# Side-chain replacements in a minibinder against a peptidase inhibitor family I36 protein

The starting design is a helical minibinder of 90 residues, modelled against a target from peptidase inhibitor family I36.

Target sequence: MLRRSVLSAAVLAALSPAPLHAPAVGAPVAPAAPGQVCFWTGAGQHGTGWCYGPPGYRDVPDFLHDNAASFRSDVNRDVYAIDWARGTCYARLIRAYDHSDNWSWGSRIDGVADTDQGCEAG

Starting binder sequence: VNESITPQEMMQKFSELMFNMNLILKSLKEEGKVNYEEIAELLYKKYGELVKEIIEKLKDNPDREKMLIEFLKESTRRIKEFLEVVKEAQ

Predicted starting complex, target first:
């Protein structure tokens, strides 16, 4: 089966927007896709990766909870890393097109959103 | 038959609810209108709707009781902590 159905990945949004990250999750050192902010368990965009596509709030996958050592943004808007703690949430700004090869805040990450939506600055 | 929901999807939906509740709390704090009972009533209404949806989506899952119990334990823990924050902000 050499011919991929060009529609299969694109139609995974039937009941709600399906995350677009499923086919690319875990690709080591792969550059972030346009329109996404990607996170990795290893420094320098190494290890297991996962990508967030705005809009909205997404929990990170289990392997990234409190365990993102690097990120790279390929979106033209700011997003926020979210930490759920102490009955509230804390938001860390990730500026458009920014990256970090060794991201200390990633030890707190639980989710990603395109707004800070009432979270404390953190 | 509905596609069964996973624990990660259950927590995703719960975290989206709580993200929206934090926005509501921020807005009410800025207006000086934080009222614990009103916020708690809204939260438990929306939470009840979510639990009902989860129960329906788990109905044919052989692990449904365990999955629901674990979801309820974690989600109610987070709700209790959130409501303490609301009380302090009132």
């Amino acid at each position: 089966m050499l011919r991929r159905s060009v529609l299969s990945a694109a139609v995974l949004a039937a009941l709600s927007p399906a995350p677009l990250h499923a086919p690319a999750v875990g690709a080591p050192v792969a550059p972030a896709a346009p329109g996404q902010v990607c996170f990795w368990t290893g420094a320098g965009q190494h290890g297991t990766g996962w990508c967030y596509g705005p809009p909205g709030y997404r929990d990170v996958p289990d392997f990234l909870h409190d365990n993102a050592a690097s990120f790279r943004s390929d979106v033209n808007r700011d997003v926020y890393a979210i930490d759920w703690a102490r009955g509230t949430c804390y938001a860390r700004l990730i500026r458009a097109y920014d990256h970090s090869d060794n991201w200390s805040w990633g030890s707190r990450i639980d989710g990603v959103a395109d707004t800070d939506q009432g979270c404390e600055a953190g | 038959v509905n596609e069964s929901i996973t624990p990660q999807e259950m927590m995703q939906k719960f975290s989206e609810l709580m993200f929206n509740m934090n926005l509501i709390l921020k807005s009410l704090k800025e207006e000086g209108k934080v009222n614990y009972e009103e916020i708690a009533e809204l939260l438990y209404k929306k939470y009840g709707e979510l639990v009902k949806e989860i129960i329906e989506k788990l109905k044919d899952n052989p692990d449904r009781e365990k999955m629901l119990i674990e979801f309820l334990k974690e989600s109610t823990r987070r709700i209790k902590e959130f409501l303490e924050v609301v009380k302090e902000a009132q």

The binder meets the target mainly through helix 1. Its Gln12 hydrogen-bonds to the backbone of target Tyr57 and Asp59, and its Ser15 also bonds to Asp59. Binder Phe19 lies among target Tyr57, Ile82, Trp84, Ala113 and Cys119. Farther along, binder Asn22 bonds to target Thr88, while binder Asn20, Leu23 and Lys26 meet the target loop at Gln117 and Gly118. Binder Met18 rests on target Trp84, and helix 3 adds Arg78 against the same ring and Val85 against target Gly87.

Every structure and binding outcome here comes from computation, with nothing measured in an experiment. Each candidate is made from the best design so far and compared with it.

## 1. L23F

Binder Leu23, on helix 1, rests against target Gln117 and is replaced by phenylalanine. What L23F does to predicted binding, relative to the starting design, is improve it.

Phe23 has the same partner. Its ring may cover the glutamine more favorably, although no new contact accounts for the gain. L23F is carried forward.

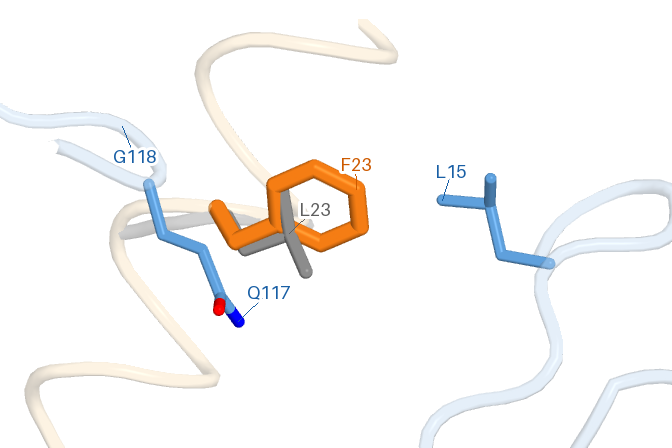
L23F near target Leu15, Gln117 and Gly118, with the old binder laid onto the new pose, the old side chain gray, the new one orange and target residues blue. Throughout, dashed lines are the polar contacts of just the one model drawn; only those that persist from model to model count as bonds in the text.

## 2. N22F

Binder Asn22 hydrogen-bonds to target Thr88 and lies against Cys89. With phenylalanine in its place, the complex is predicted to hold together far less tightly than with the best design so far.

The variant cannot be placed reliably on the target, so there are no new contacts to read. A bulky ring cannot supply the amide's hydrogen bond and may not fit the space. Asn22 stays.

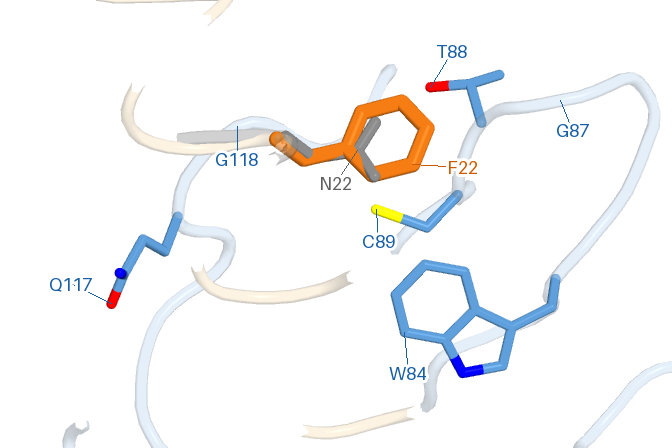
N22F laid onto the earlier design's pose, near target Trp84, Thr88, Cys89 and Gly118.

## 3. S15Y

Binder Ser15, on helix 1, touches target Tyr57 and Trp84 and hydrogen-bonds to Asp59. Replacing it with tyrosine probably impairs binding, according to the prediction.

Tyr15 still meets both aromatic residues, but its bond to Asp59 is gone, as is the backbone hydrogen bond from binder Gln12 to Asp59. Tyrosine likely holds its hydroxyl too far out to substitute for serine's. The replacement is dropped.

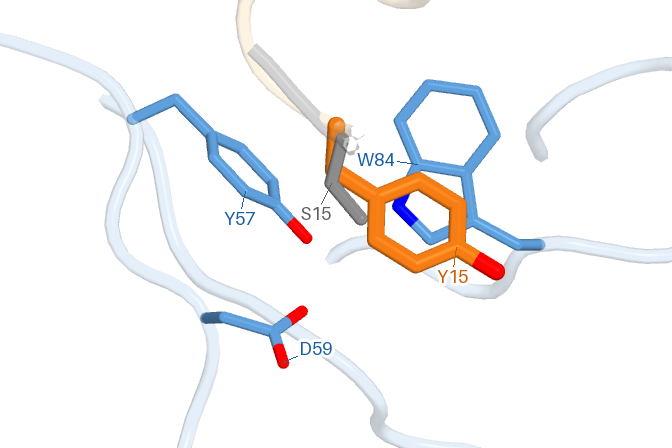
S15Y beside target Tyr57, Asp59 and Trp84.

## 4. M11K

Binder Met11, early in helix 1, only grazes target Asp59. In comparison to the best design so far, the binder carrying M11K shows a gain in predicted affinity.

Lys11 forms a hydrogen bond to target His65. An amino group plausibly suits this polar, acidic neighborhood better than methionine's thioether does. M11K is carried forward.

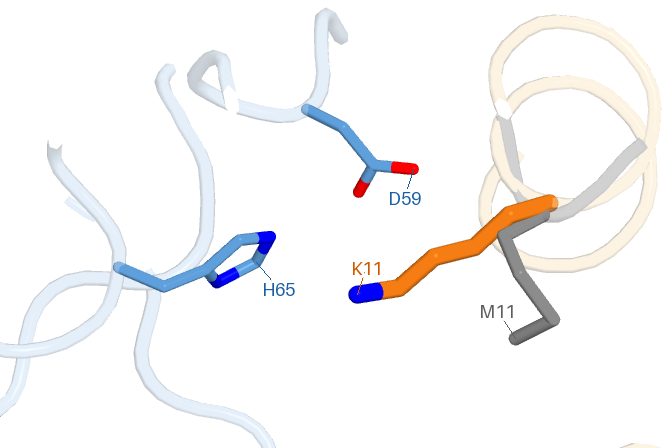
M11K with target Asp59 and His65.

## 5. F23I

Binder Phe23 lies against target Gln117. If we introduce F23I, what we see in the prediction is much tighter binding.

Ile23 also lies against Gln117, so the contacts do not explain the large gain. Leucine, phenylalanine and isoleucine share this partner, and their order of preference does not follow size. The shape of isoleucine, branched close to the backbone, may fit the loop better. F23I is carried forward.

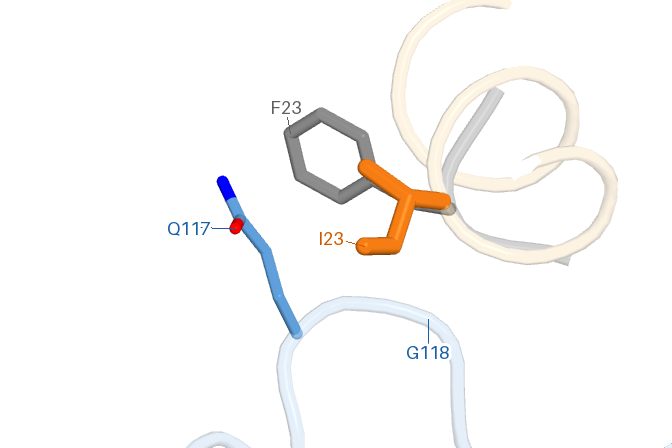
F23I against target Gln117 and Gly118.

## 6. I69K

Binder Ile69 sits on helix 3 and has no lasting contact with the target. Introducing I69K is expected to leave binding intact.

Lys69 is also out of contact, which probably explains why exchanging a hydrocarbon for a charged group matters so little. Ile69 is retained.

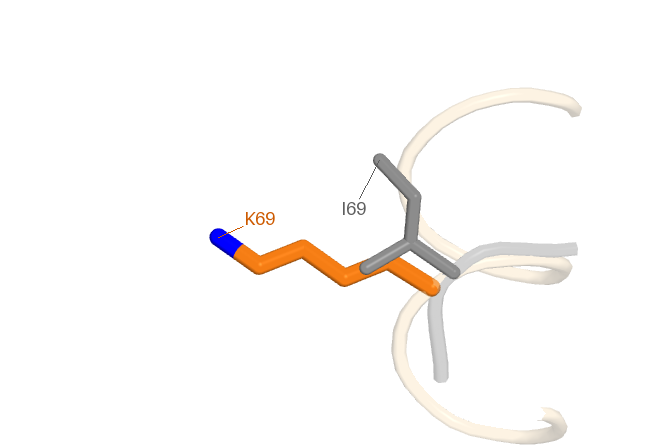
I69K, with no target residue near enough to draw.

## 7. N22M

Binder Asn22 now bonds to target Thr88 and sits against Cys89 and Gly118. What N22M does to computed binding, relative to the best design so far, is reduce it sharply.

Met22 touches target Trp84, Thr88, Cys89 and Gly118, and binder Glu81 gains a contact with target Arg86, but the hydrogen bond is lost. Both nonpolar replacements at this position fare badly, suggesting that extra packing cannot make up for a compact amide bonded to Thr88. Asn22 stays.

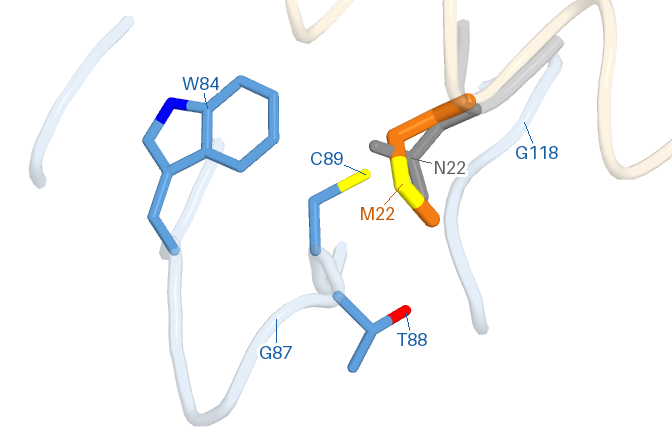
N22M among target Trp84, Gly87, Thr88, Cys89 and Gly118.

## 8. S15N/S27K

This candidate changes two serines on binder helix 1. Ser15 touches target Tyr57 and bonds to Asp59, while Ser27 has no regular partner on the target. The complex with S15N/S27K is predicted to be about as tight as that with the best design so far.

Asn15 keeps the hydrogen bond and lies against Tyr57, Asp59 and Trp84, while Lys27 just brushes target Gln117. The replacements could each be neutral or could offset one another. The pair is not adopted.

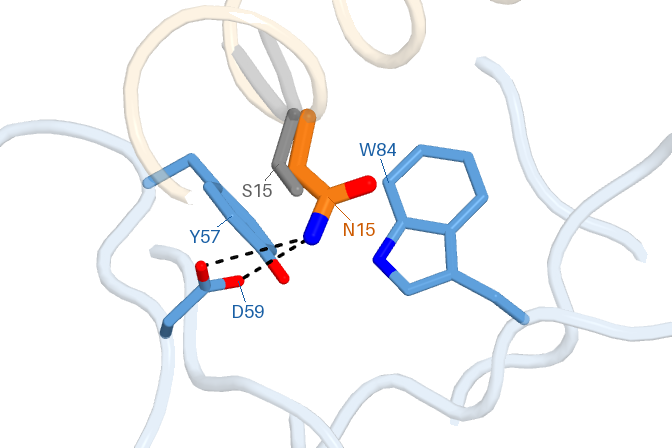
S15N, from S15N/S27K, with target Tyr57, Asp59 and Trp84.

## 9. S27K

Here binder Ser27, which does not engage the target, is replaced alone. By the prediction, S27K probably makes no difference to binding.

Lys27 finds no stable partner. This suggests that S15N was also close to neutral in the preceding pair. Ser27 is retained.

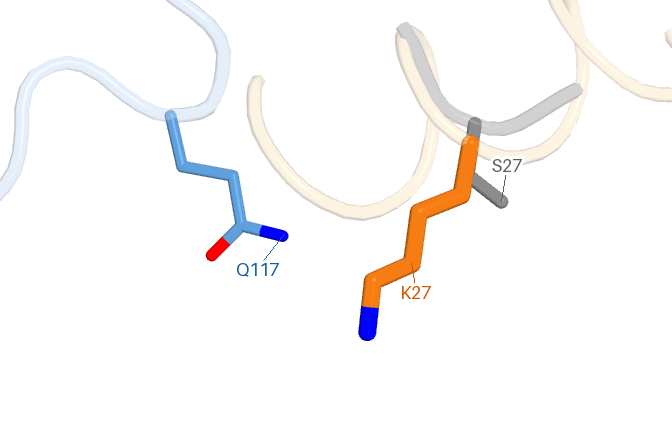
S27K near target Gln117.

## 10. S15N/L25F

Binder Ser15, which touches target Tyr57 and bonds to Asp59, is replaced together with Leu25, a helix 1 residue without sustained target contact. Compared with the best design so far, the binder carrying S15N/L25F shows a gain in modelled affinity.

Asn15 again bonds to Asp59 and lies against Tyr57, Asp59 and Trp84, while Phe25 stays off the target. Elsewhere, binder Gln12 now packs against Asp59, and binder Lys26 gains a salt bridge with target Glu120. Phe25 might adjust how the helix sits, but it is not tested alone, so the gain belongs to the pair. Both replacements are carried forward.

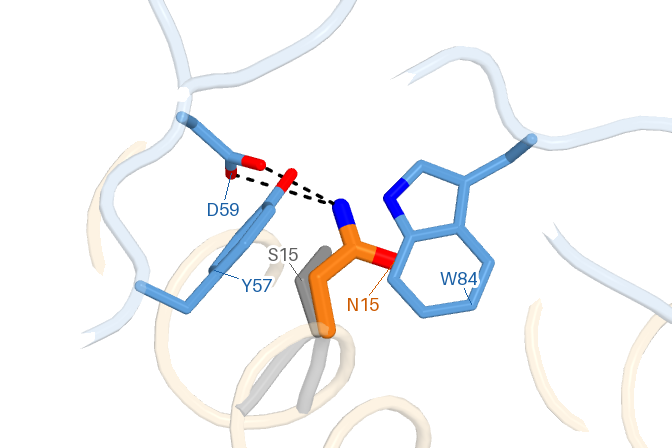
S15N, from S15N/L25F, with target Tyr57, Asp59 and Trp84.

## 11. K26R/R78A

Binder Lys26 rests on target Gly118, hydrogen-bonds to its backbone and forms the salt bridge with Glu120. Binder Arg78, on helix 3, leans on target Trp84. If we introduce K26R/R78A, what we expect to see is looser binding.

Arg26 touches Gly118 and Glu120 and keeps the salt bridge, but loses the backbone bond. Ala78 no longer reaches Trp84. Either loss could be responsible, and this candidate cannot separate them. Neither replacement is kept.

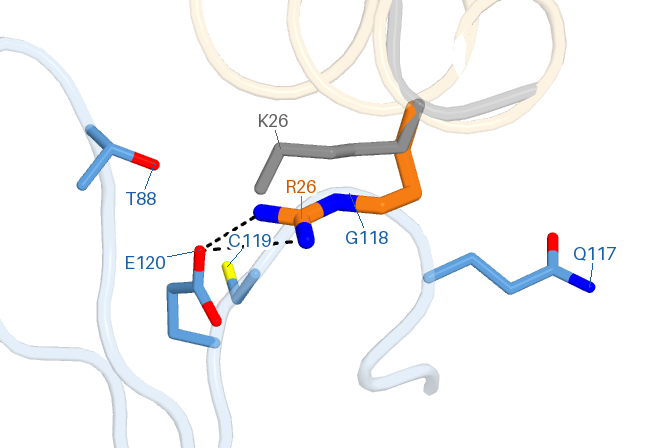
K26R, from K26R/R78A, beside target Thr88 and the loop from Gln117 to Glu120.

## 12. K26L

Binder Lys26, with its bonds to target Gly118 and Glu120, is now the only residue replaced. Introducing K26L is predicted to lower binding greatly.

Leu26 lies against target Gly118 and Cys119 but makes neither the hydrogen bond nor the salt bridge. A loop presenting backbone carbonyls and a carboxylate appears to need a positively charged donor more than a hydrophobic cover. Lys26 stays.

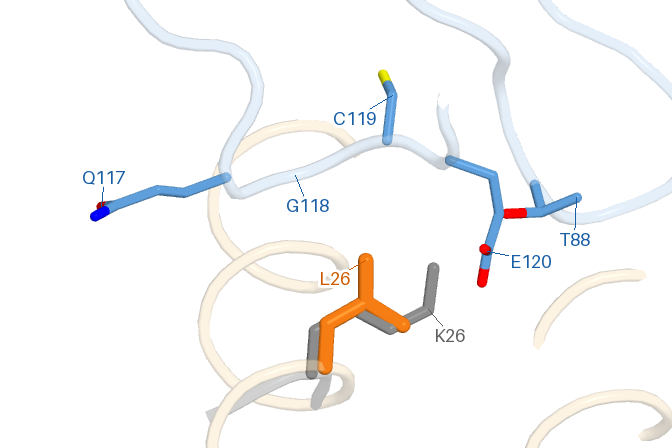
K26L beside target Thr88 and the loop from Gln117 to Glu120.

## 13. E81A

Binder Glu81, on helix 3, makes only glancing contact with target Arg86 and Gly87. What E81A does to predicted binding is essentially nothing.

Ala81 just skims Gly87. A glutamate near an arginine may look valuable, but this pair has no steady salt bridge, so there is probably little to lose. Glu81 is retained.

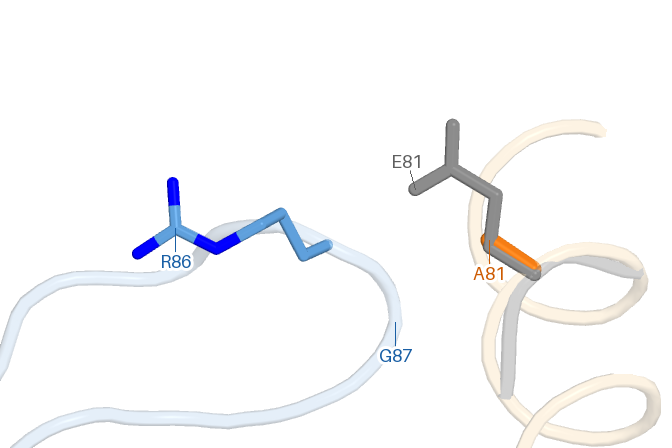
E81A near target Arg86 and Gly87.

## 14. F82Y

Binder Phe82, also on helix 3, lightly brushes target Gly87. The F82Y variant is computed to bind about as tightly as the best design so far.

Tyr82 remains at the fringe near Gly87. Meanwhile, binder Lys26 loses its salt bridge with target Glu120 and gains a hydrogen bond to the backbone of target Cys119, an exchange that may roughly balance. Phe82 is retained.

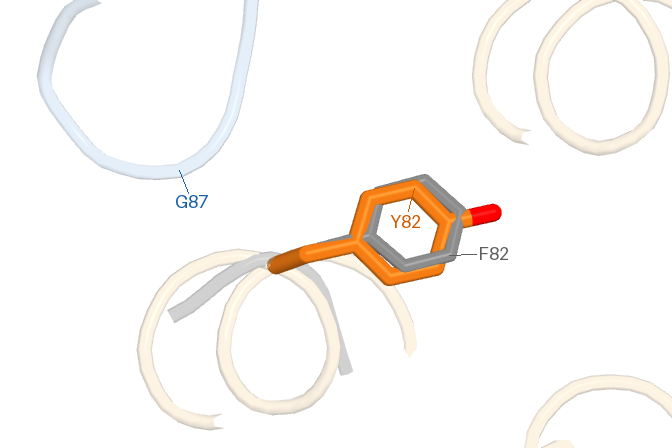
F82Y near target Gly87.

## 15. Q12N

Binder Gln12 bonds to the backbone of target Tyr57 and Asp59, lies against Arg58 and Asp59, and also bonds to Asp59 through its own backbone. Shortening it to asparagine probably has no effect on binding, as modelled.

Asn12 loses the Tyr57 bond but keeps the other interactions, and binder Lys11 gains a salt bridge with target Asp62. The shorter amide seems sufficient to hold this strand, perhaps helped by that bridge. Gln12 is retained.

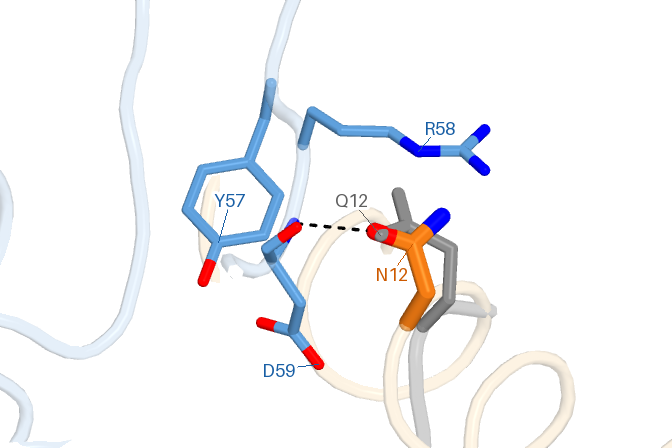
Q12N along target Tyr57, Arg58 and Asp59.

## 16. K11M

Binder Lys11 now rests against target Asp59, without its earlier bond to His65, and K11M restores the starting residue. In comparison to the best design so far, this binder shows essentially no change in predicted affinity.

Met11 again only grazes Asp59. The advantage of lysine in candidate 4 thus seems to depend on context, and may have faded along with the His65 bond. Lys11 is retained.

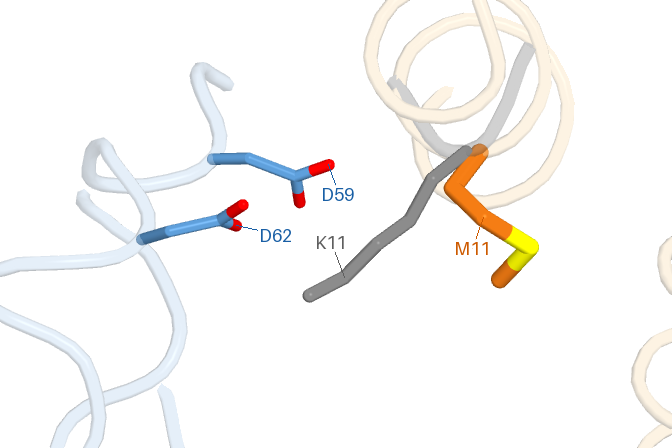
K11M near target Asp59 and Asp62.

## 17. F19V

Binder Phe19, in the middle of helix 1, nestles among target Tyr57, Ile82, Trp84, Ala113, Thr115 and Cys119. If we introduce F19V, what we see is far looser predicted binding.

Val19 touches only Tyr57, Trp84 and Gln117. Binder Asn22 also changes, giving up its packing against target Cys89 and Gly118 for hydrogen bonds to the backbone of Gln117 and Gly118. Valine is probably too short for this largely hydrophobic pocket, and the neighboring interface may resettle as a result. Phe19 stays.

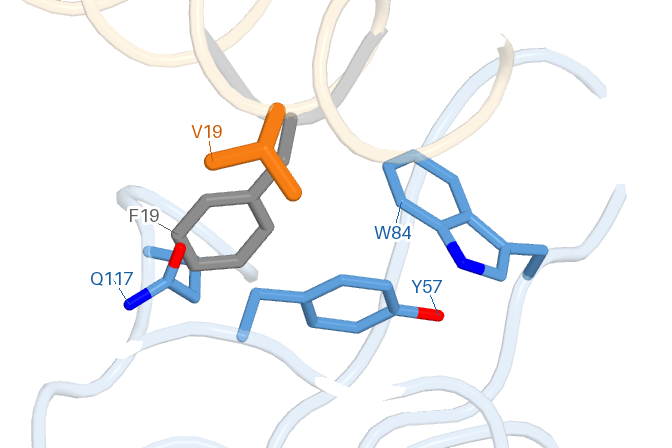
F19V with target Tyr57, Trp84 and Gln117, the old binder laid onto the new pose.

## 18. N15H

Binder Asn15 lies against target Tyr57, Asp59 and Trp84 and hydrogen-bonds to Asp59. Introducing N15H is expected to leave binding much as it is.

His15 reproduces these contacts. Serine, asparagine and histidine all bond to Asp59, whereas the disfavored tyrosine does not, which points to that bond as the useful feature here. Asn15 is retained.

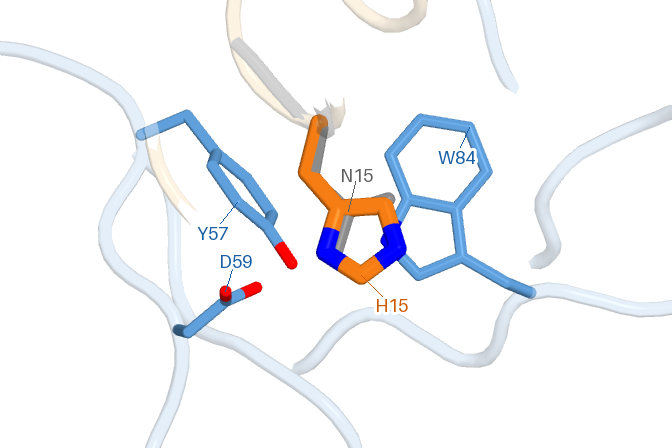
N15H beside target Tyr57, Asp59 and Trp84.

## 19. F19L

Binder Phe19, which reaches from target Tyr57 and Trp84 to Ile82, Ala113, Thr115 and Cys119, is replaced by leucine. What F19L does to computed binding, relative to the best design so far, is next to nothing.

Leu19 keeps only Tyr57 and Trp84, and binder Gln12 gains packing against Tyr57. Leucine gives up the same partners as valine, so those losses alone cannot explain valine's result. Leucine's greater length and better helix-forming tendency may matter, as may the undisturbed contacts of binder Asn22. Phe19 is retained.

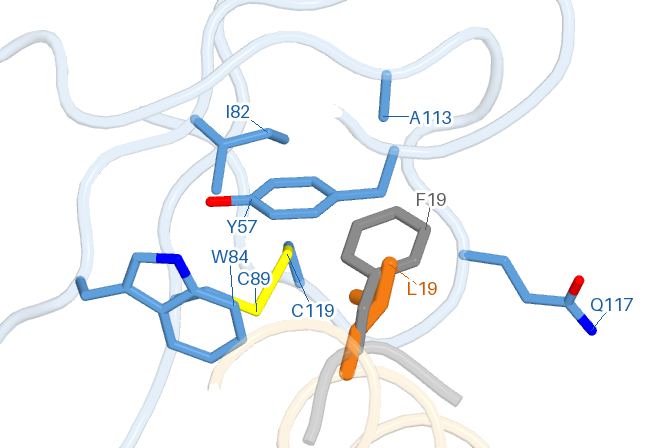
F19L among target Tyr57, Ile82, Trp84, Ala113 and Cys119.

## The final design and what the target wants

The best design overall is candidate 10, which carries M11K/S15N/L23I/L25F relative to the start. It is predicted to bind far better than the starting design, and its interface is modelled with confidence.

Final binder sequence: VNESITPQEMKQKFNELMFNMNIIFKSLKEEGKVNYEEIAELLYKKYGELVKEIIEKLKDNPDREKMLIEFLKESTRRIKEFLEVVKEAQ

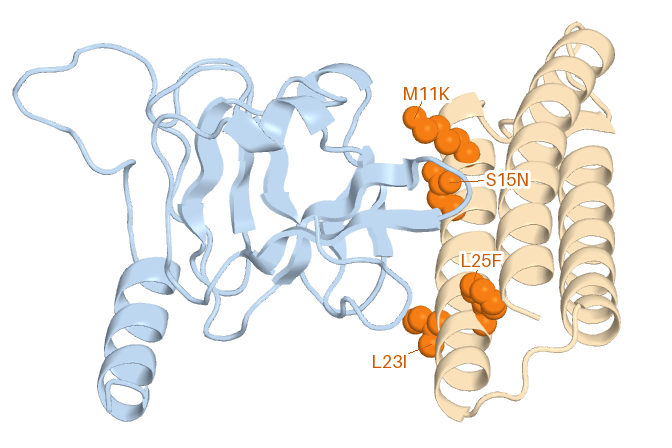
The whole final complex, with the target pale blue, the binder pale orange and the side chains that differ from the start as orange spheres.

The predictions favor a binder whose helix 1 offers a hydrophobic center flanked by well-placed polar groups. Position 19 needs a sizeable nonpolar side chain, phenylalanine or leucine, against target Tyr57 and Trp84. Position 22 favors asparagine bonded to target Thr88, and position 26 favors lysine reaching the target loop from Gly118 to Glu120. At position 23, isoleucine is the best of the residues tried against target Gln117.

Around target Asp59, the predictions favor an amide at binder position 12 and a compact hydrogen-bond donor at 15, where asparagine brings a gain when paired with Phe25. Lysine at 11 helps in one setting and is dispensable in another. The replacements tried at binder positions 27, 69, 81 and 82, at or beyond the edge of the interface, change little.

The choices most costly to predicted binding are phenylalanine or methionine at 22, leucine at 26 and valine at 19, followed by tyrosine at 15 and the K26R/R78A pair. On this target, the predictions favor keeping the hydrophobic center covered and preserving the polar bonds around it, even where a nonpolar replacement would touch more of the surface.